The starting design was a 68-residue minibinder that rested its second and third helices against a bacterial D,D-heptose 1,7-bisphosphate phosphatase.

Target sequence: MRRAVFLDRDGVLNSNIWNPATGAYESPLRPEQFELLPKVISALHLLQDDGYLLFLVSNQPNYAKGKATMRTLDAIHRRLETAMLEACISFAAYYYCLHHPLVTGDCFCRKPSPYFLLKARDLFALDLRQSWMIGDRQTDIECGLAAGARTIGIGALFPPAAEADHIAADLWQAAQIIVRDLNS

Starting binder sequence: MIPPSQLKELFEEEKEEAKKDKEEGIGLLRMHLRMFSKKEVAQMGDEEKKKEYLEVIEEEEKVLKELE

Computed backbone of the complex, before any changes:
Amino acid sequence: MRRAVFLDRDGVLNSNIWNPATGAYESPLRPEQFELLPKVISALHLLQDDGYLLFLVSNQPNYAKGKATMRTLDAIHRRLETAMLEACISFAAYYYCLHHPLVTGDCFCRKPSPYFLLKARDLFALDLRQSWMIGDRQTDIECGLAAGARTIGIGALFPPAAEADHIAADLWQAAQIIVRDLNS
Amino acid sequence: MIPPSQLKELFEEEKEEAKKDKEEGIGLLRMHLRMFSKKEVAQMGDEEKKKEYLEVIEEEEKVLKELE
Repeated sequence: MRRAVFLDRDGVLNSNIWNPATGAYESPLRPEQFELLPKVISALHLLQDDGYLLFLVSNQPNYAKGKATMRTLDAIHRRLETAMLEACISFAAYYYCLHHPLVTGDCFCRKPSPYFLLKARDLFALDLRQSWMIGDRQTDIECGLAAGARTIGIGALFPPAAEADHIAADLWQAAQIIVRDLNS
Repeated sequence: MIPPSQLKELFEEEKEEAKKDKEEGIGLLRMHLRMFSKKEVAQMGDEEKKKEYLEVIEEEEKVLKELE
């Protein structure tokens, strides 16, 4: 059975964007706002070189909320995909949830639902107990735990640290934790 | 994976969106083809299921090319 790393997008691969109107860090609303965080490429290489399959699992509700068009979400994804291709990073799949509970109602795939992790498990014959979920929000940790994956929280926005297996400052530290783990 | 018939219904809805706004329809098709990709279907062990999914996906790729 294979091992995987499931990755949130915003706050893990790319910067969140401060929105003063809402008082929150949010997904990019325009392709020009999409920028990889420092050391992301190095972190992904470390994971890929250690034999992990890479998966993106991202909640992107701005389409449902009317704050972004689908052409904008597509353009942002294409910037990500171009950066990955240029760096020789191969994602096994990109999973997006486009729903929002206050607009489109409950759905089967929005984190903390483990739907995409379980889908990947079945399709790629993964051992989720030897796989990792990395995110910068509590819903990412809940998603990984519900799937039986191990979990790493990114950044200072995580309360409380007791829910995640590890806390890391960034994806580079998370990748080091993963490849140095006694079970890896 | 959602059943192939439900995937086909999803893609039909996106074709209707493309009639209203071509660039949005293209965006929807591209996003969903990333989420229900040939790369994933290639992992399936059930050859009949694999063929069924590929037929749906390949048809939608043709639609996308015609719109682009």

On binder helix 2, Glu24, Leu28, Arg30, Met31 and Arg34 followed the target from Thr69 to His77, and Met31 and Met35 lay against target Tyr96. On helix 3, Lys39, Glu40 and Gln43 met a neighboring target surface that included Ala92, Tyr95, Lys119, Leu123 and Phe124. All structures and mutation effects described here were computed, and none was measured experimentally.

When E40A was introduced in the first step, the prediction was much looser binding. Binder Glu40 had formed a salt bridge with target Lys119 and a hydrogen bond with Tyr95, while touching Ala93, Leu123 and Phe124. Alanine could supply neither polar interaction, and the variant could not be placed reliably on the target.

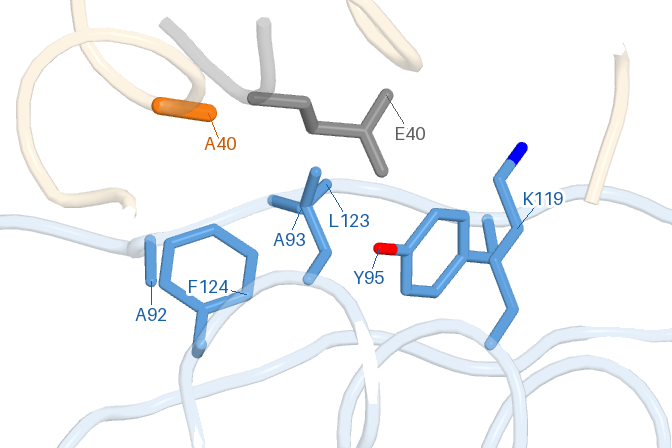
E40A is shown near target Tyr95, Lys119 and Phe124, with the old side chain gray, the new one orange and target residues blue. Dashes in these pictures mark polar contacts in a single prediction; only those that persist from model to model count as bonds in the text.

E40D left the design a weaker predicted binder than the parent, which was still the starting sequence. Its pose was uncertain too. Aspartate kept the charge but was one methylene shorter, suggesting that reach toward target Tyr95 and Lys119 also mattered.

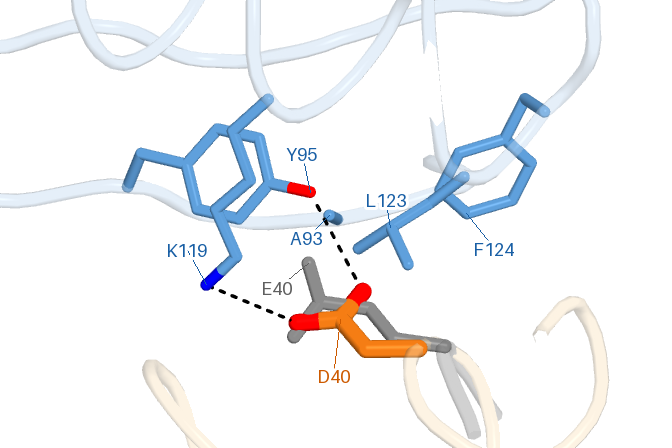
E40D is shown with target Tyr95, Lys119, Leu123 and Phe124.

Predicted binding with E24Q worsened sharply, and no dependable pose emerged. Binder Glu24 had hydrogen-bonded to target Thr69 and to the backbone of Met70 and Arg71. Because glutamine is similar in size but neutral, the result pointed to a preference for a carboxylate at the start of this target helix.

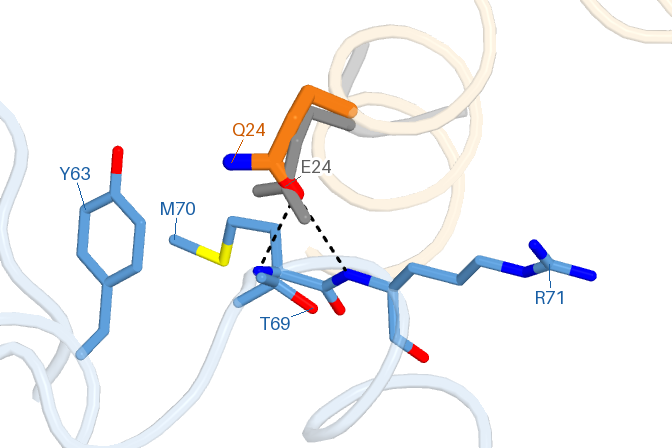
E24Q is shown beside target Thr69, Met70 and Arg71.

Following G27S+M35R+E40R, the design was expected to bind far less tightly, and its placement was unresolved. Arginines replaced both the methionine against target Tyr96 and the glutamate paired with target Lys119. Charge repulsion was a plausible cause, although no single mutation was isolated.

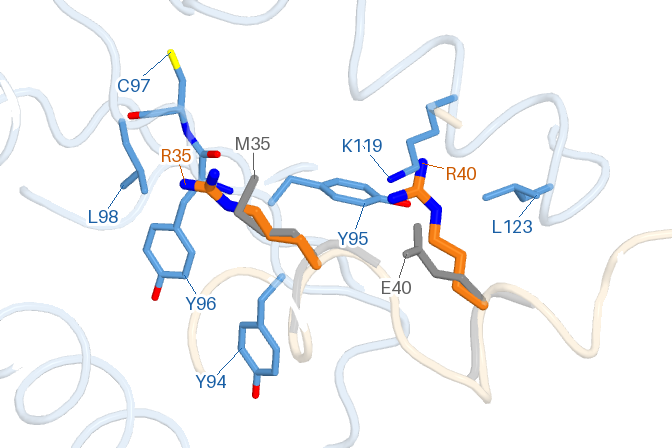
E40R and M35R are overlaid on the parent's pose near target Tyr95, Tyr96 and Lys119.

With D21E+E23Y+R34K, the complex was predicted to form much less readily. In the parent, binder Asp21 had no steady partner, Glu23 touched target Arg71, and Arg34 engaged target Asp74 and His77. Lysine may have failed to reproduce the arginine's hydrogen bonding, but the variant gave no trustworthy pose in which to check this.

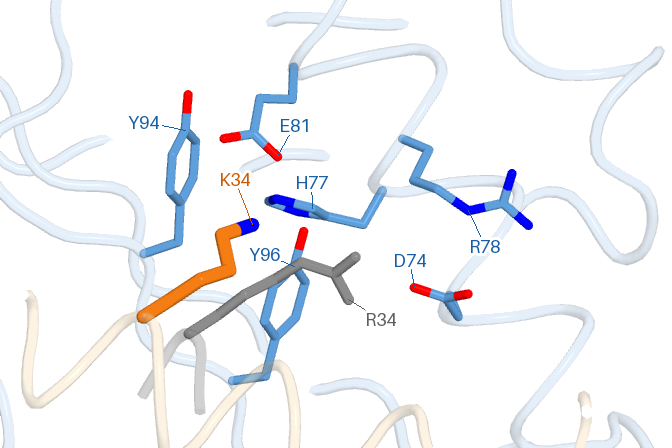
R34K is overlaid on the parent's pose near target Asp74, His77 and Arg78.

Introducing E24D+R30P+M35I gave far looser computed binding and no settled pose. The combination shortened the acid at binder position 24, removed the Arg30 salt bridge to target Asp74 and altered the side chain facing target Tyr96. Proline may also have distorted helix 2, but these effects could not be separated.

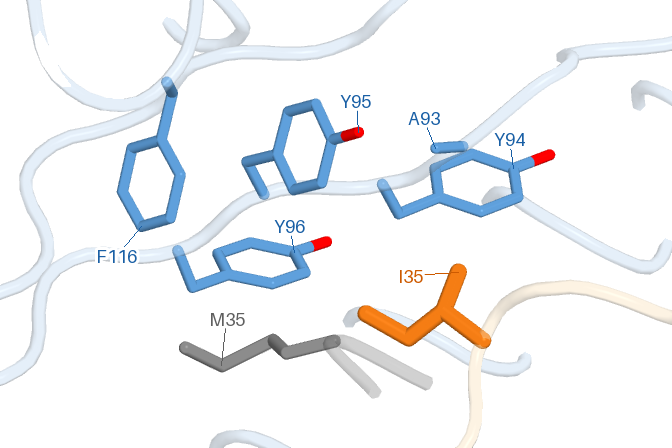
M35I is overlaid on the parent's pose near target Tyr94, Tyr96 and Phe116.

R34N+M35Q+K39M left the design a much weaker predicted binder, again without a reliable placement. It removed the charge that had paired with target Asp74, put a polar amide where methionine had met target Tyr96, and replaced the lysine bonded to the backbone of target Phe91. Any of these could have contributed.

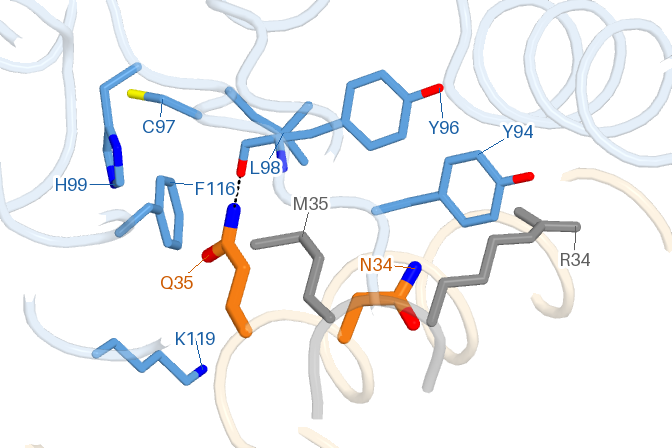
M35Q and R34N are shown with target Tyr94, Tyr96, Leu98 and Phe116.

Computed binding with E23Y+R34N+M35W worsened greatly. Tryptophan may have been too bulky beside target Tyr96, and asparagine too short to span target Asp74 and His77. With an uncertain pose and simultaneous mutations, both explanations remained tentative. The starting design stayed the parent.

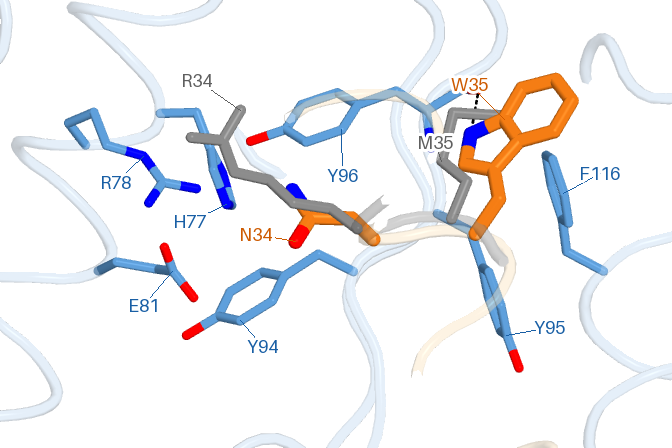
M35W and R34N are shown with target His77, Tyr94, Tyr96 and Phe116.

Following R34Y, the design was predicted to bind more tightly, and it became the parent. Binder Arg34 had formed a salt bridge with target Asp74 but also sat near the like charge of target Arg78. Tyrosine hydrogen-bonded to Asp74 and still lay against His77, so relief of that repulsion may have outweighed the lost salt bridge. Elsewhere, binder Met31 gained contact with target Leu73, while binder Glu24 lost its hydrogen bond to target Thr69.

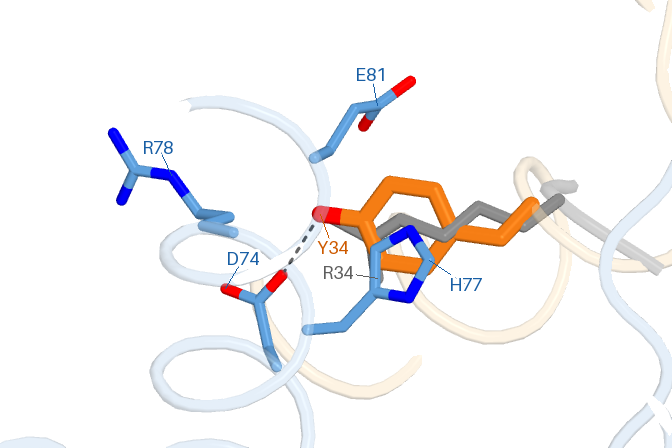
R34Y is shown with target Asp74, His77, Arg78 and Glu81.

When the binder underwent L28M, its complex was expected to form more readily, and the mutation was kept. In the parent, Leu28 touched only target Met70, whereas Met28 also reached target Tyr63. The longer, flexible side chain appeared to fit this nonpolar patch better.

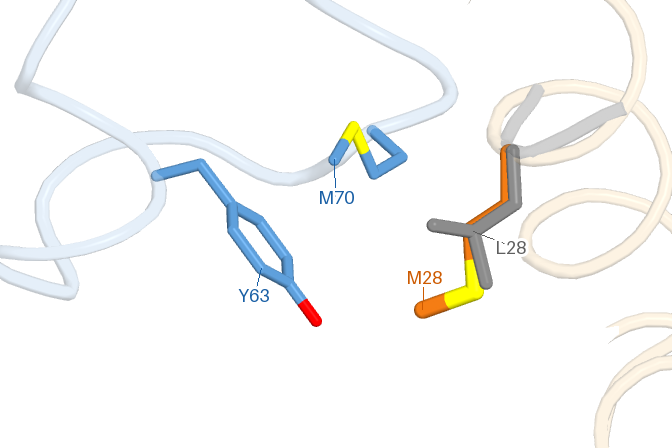
L28M is shown beside target Tyr63 and Met70.

Introducing G27A left predicted binding about steady. Binder Gly27 had only grazed target Met70, Arg71 and Asp74, and alanine made fuller contact with them. The added contact brought no evident benefit, so glycine was retained.

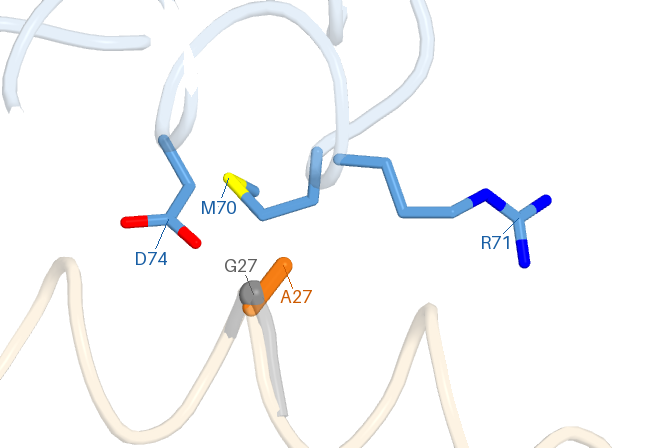
G27A is shown with target Met70, Arg71 and Asp74.

M35I alone made the design a stronger predicted binder and was carried forward. Binder Met35 had touched target Tyr96, and isoleucine extended that contact to Leu98 and Phe116, although binder Glu40 lost some packing against target Ala93 and Tyr95. The branched side chain seemed to suit this hydrophobic surface. The earlier loss with E24D+R30P+M35I therefore probably reflected the accompanying mutations, though the parent had also changed since then.

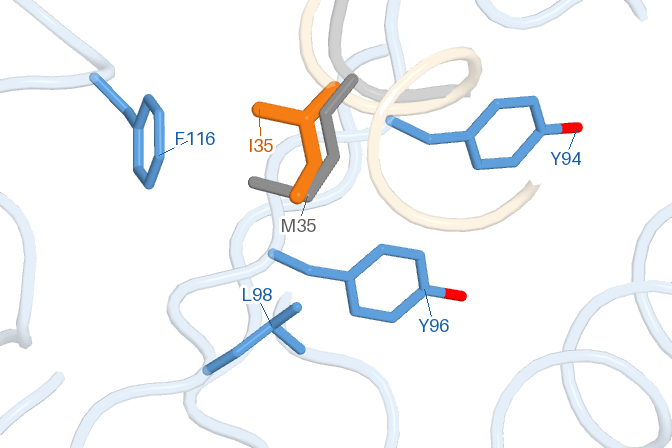
M35I is shown with target Tyr94, Tyr96, Leu98 and Phe116.

Modelled binding with F11L+E14Y+Q43E improved, and all three mutations entered the parent. Binder positions 11 and 14, on helix 1, had no steady target contact before or after. At position 43, a hydrogen bond to target Arg2 became a salt bridge, while contact with target Phe124 persisted and that with Leu123 was lost. The new charge pair was the most direct explanation, but Q43E was not tested alone.

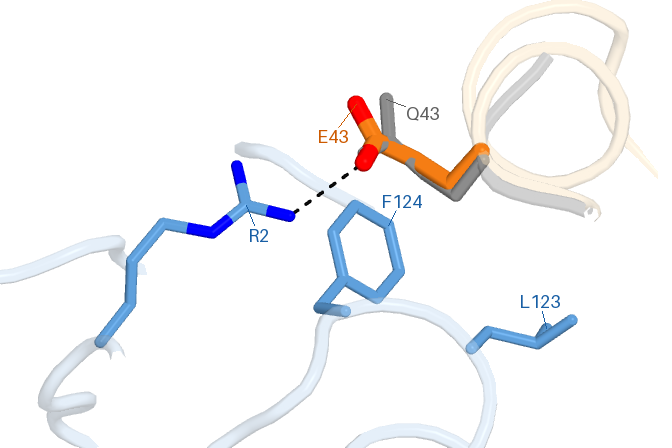
Q43E is shown with target Arg2, Leu123 and Phe124.

Following M1W+E40V+M44Y, the design was expected to bind far less tightly, and the set was discarded. Binder Trp1 and Tyr44 rested on target Lys119 and Leu123, respectively, where the methionines had made only glancing contact. Val40 touched only target Ala93, giving up the polar interactions with Tyr95 and Lys119, and binder Ile35 lost target Leu98. Given the earlier single mutations at position 40, removal of the glutamate was the likeliest cause.

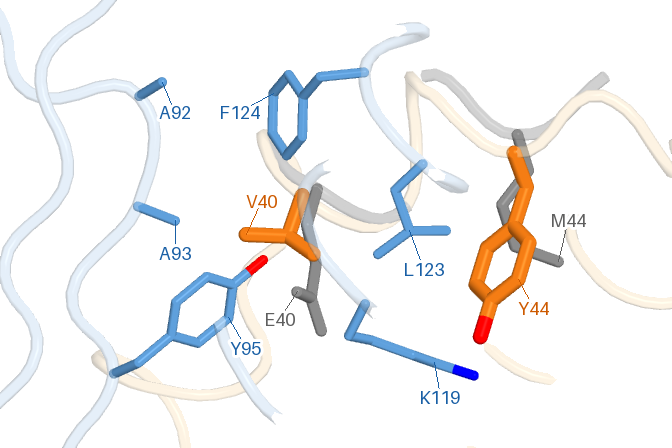
E40V and M44Y are shown with target Ala93, Tyr95, Lys119 and Leu123.

When the binder underwent the reversion Y34R, its complex was predicted to form much less readily. Arginine recovered its salt bridge to target Asp74 and its hydrogen bond to His77, but again lay close to Arg78. Binder Met31 also lost target Leu73, and binder Lys39 lost target Ala92. This supported the inference that tyrosine suited the site's mixed charges and the surrounding packing, and Tyr34 was retained.

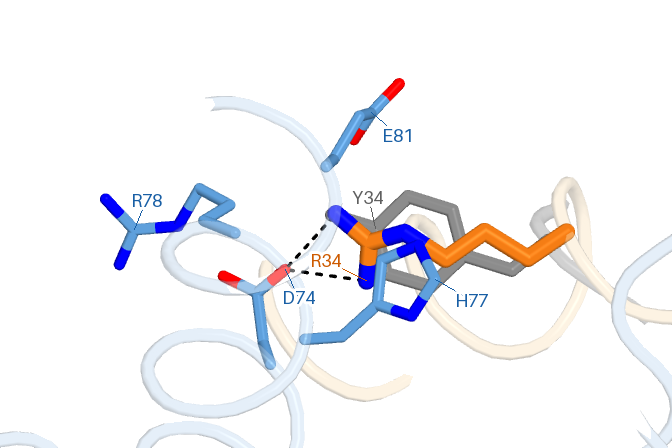
Y34R is shown with target Asp74, His77, Arg78 and Glu81.

Introducing E43W gave looser predicted binding, so the parent was unchanged. Tryptophan lay against target Arg2 and Phe124, and binder Ile35 picked up contact with target Phe116. This packing apparently did not compensate for the lost salt bridge to Arg2.

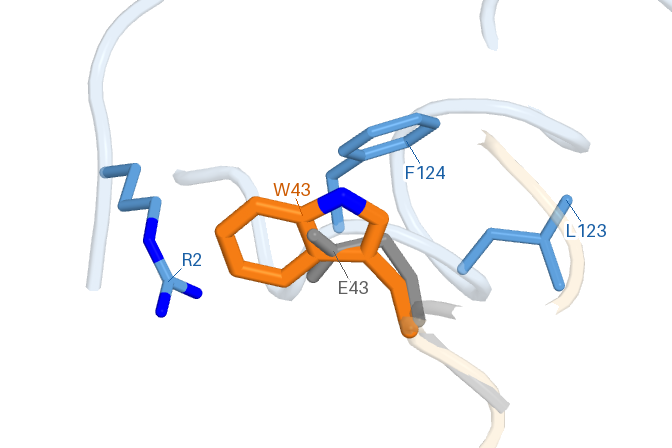
E43W is shown with target Arg2, Leu123 and Phe124.

The best design overall carried F11L+E14Y+L28M+R34Y+M35I+Q43E. It was predicted to bind far better than the starting design, and its interface was modelled with confidence.

Final binder sequence: MIPPSQLKELLEEYKEEAKKDKEEGIGMLRMHLYIFSKKEVAEMGDEEKKKEYLEVIEEEEKVLKELE

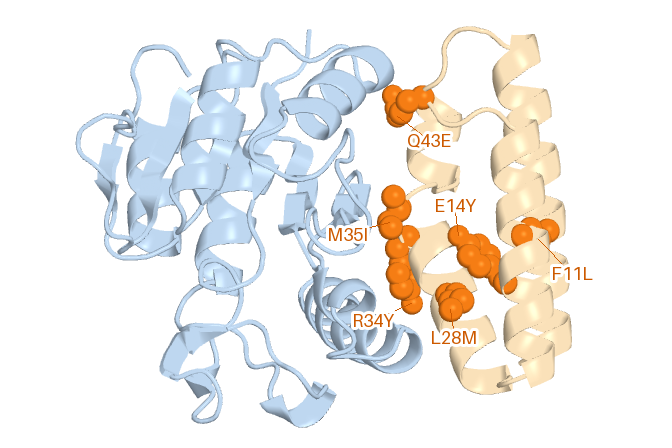
The final complex is shown with the target pale blue, the binder pale orange and the side chains that differ from the start as orange spheres.

Taken together, the predictions favored a binder with glutamates flanking a hydrophobic center. Binder Glu24 met the target backbone at Met70 and Arg71, Glu40 engaged target Tyr95 and Lys119, and Glu43 paired with target Arg2. Between them, the preferred side chains were a flexible methionine at position 28 against target Tyr63 and Met70, a neutral, hydrogen-bonding tyrosine at 34 against Asp74 and His77, and a branched isoleucine at 35 against Tyr96 and Leu98. Binder Arg30, Met31 and Lys39 also remained in the interface, although none was tested alone. The predictions disfavored neutralizing position 24, shortening or removing the acid at 40, placing arginine at 34 near target Arg78, and trading the salt bridge at 43 for aromatic bulk.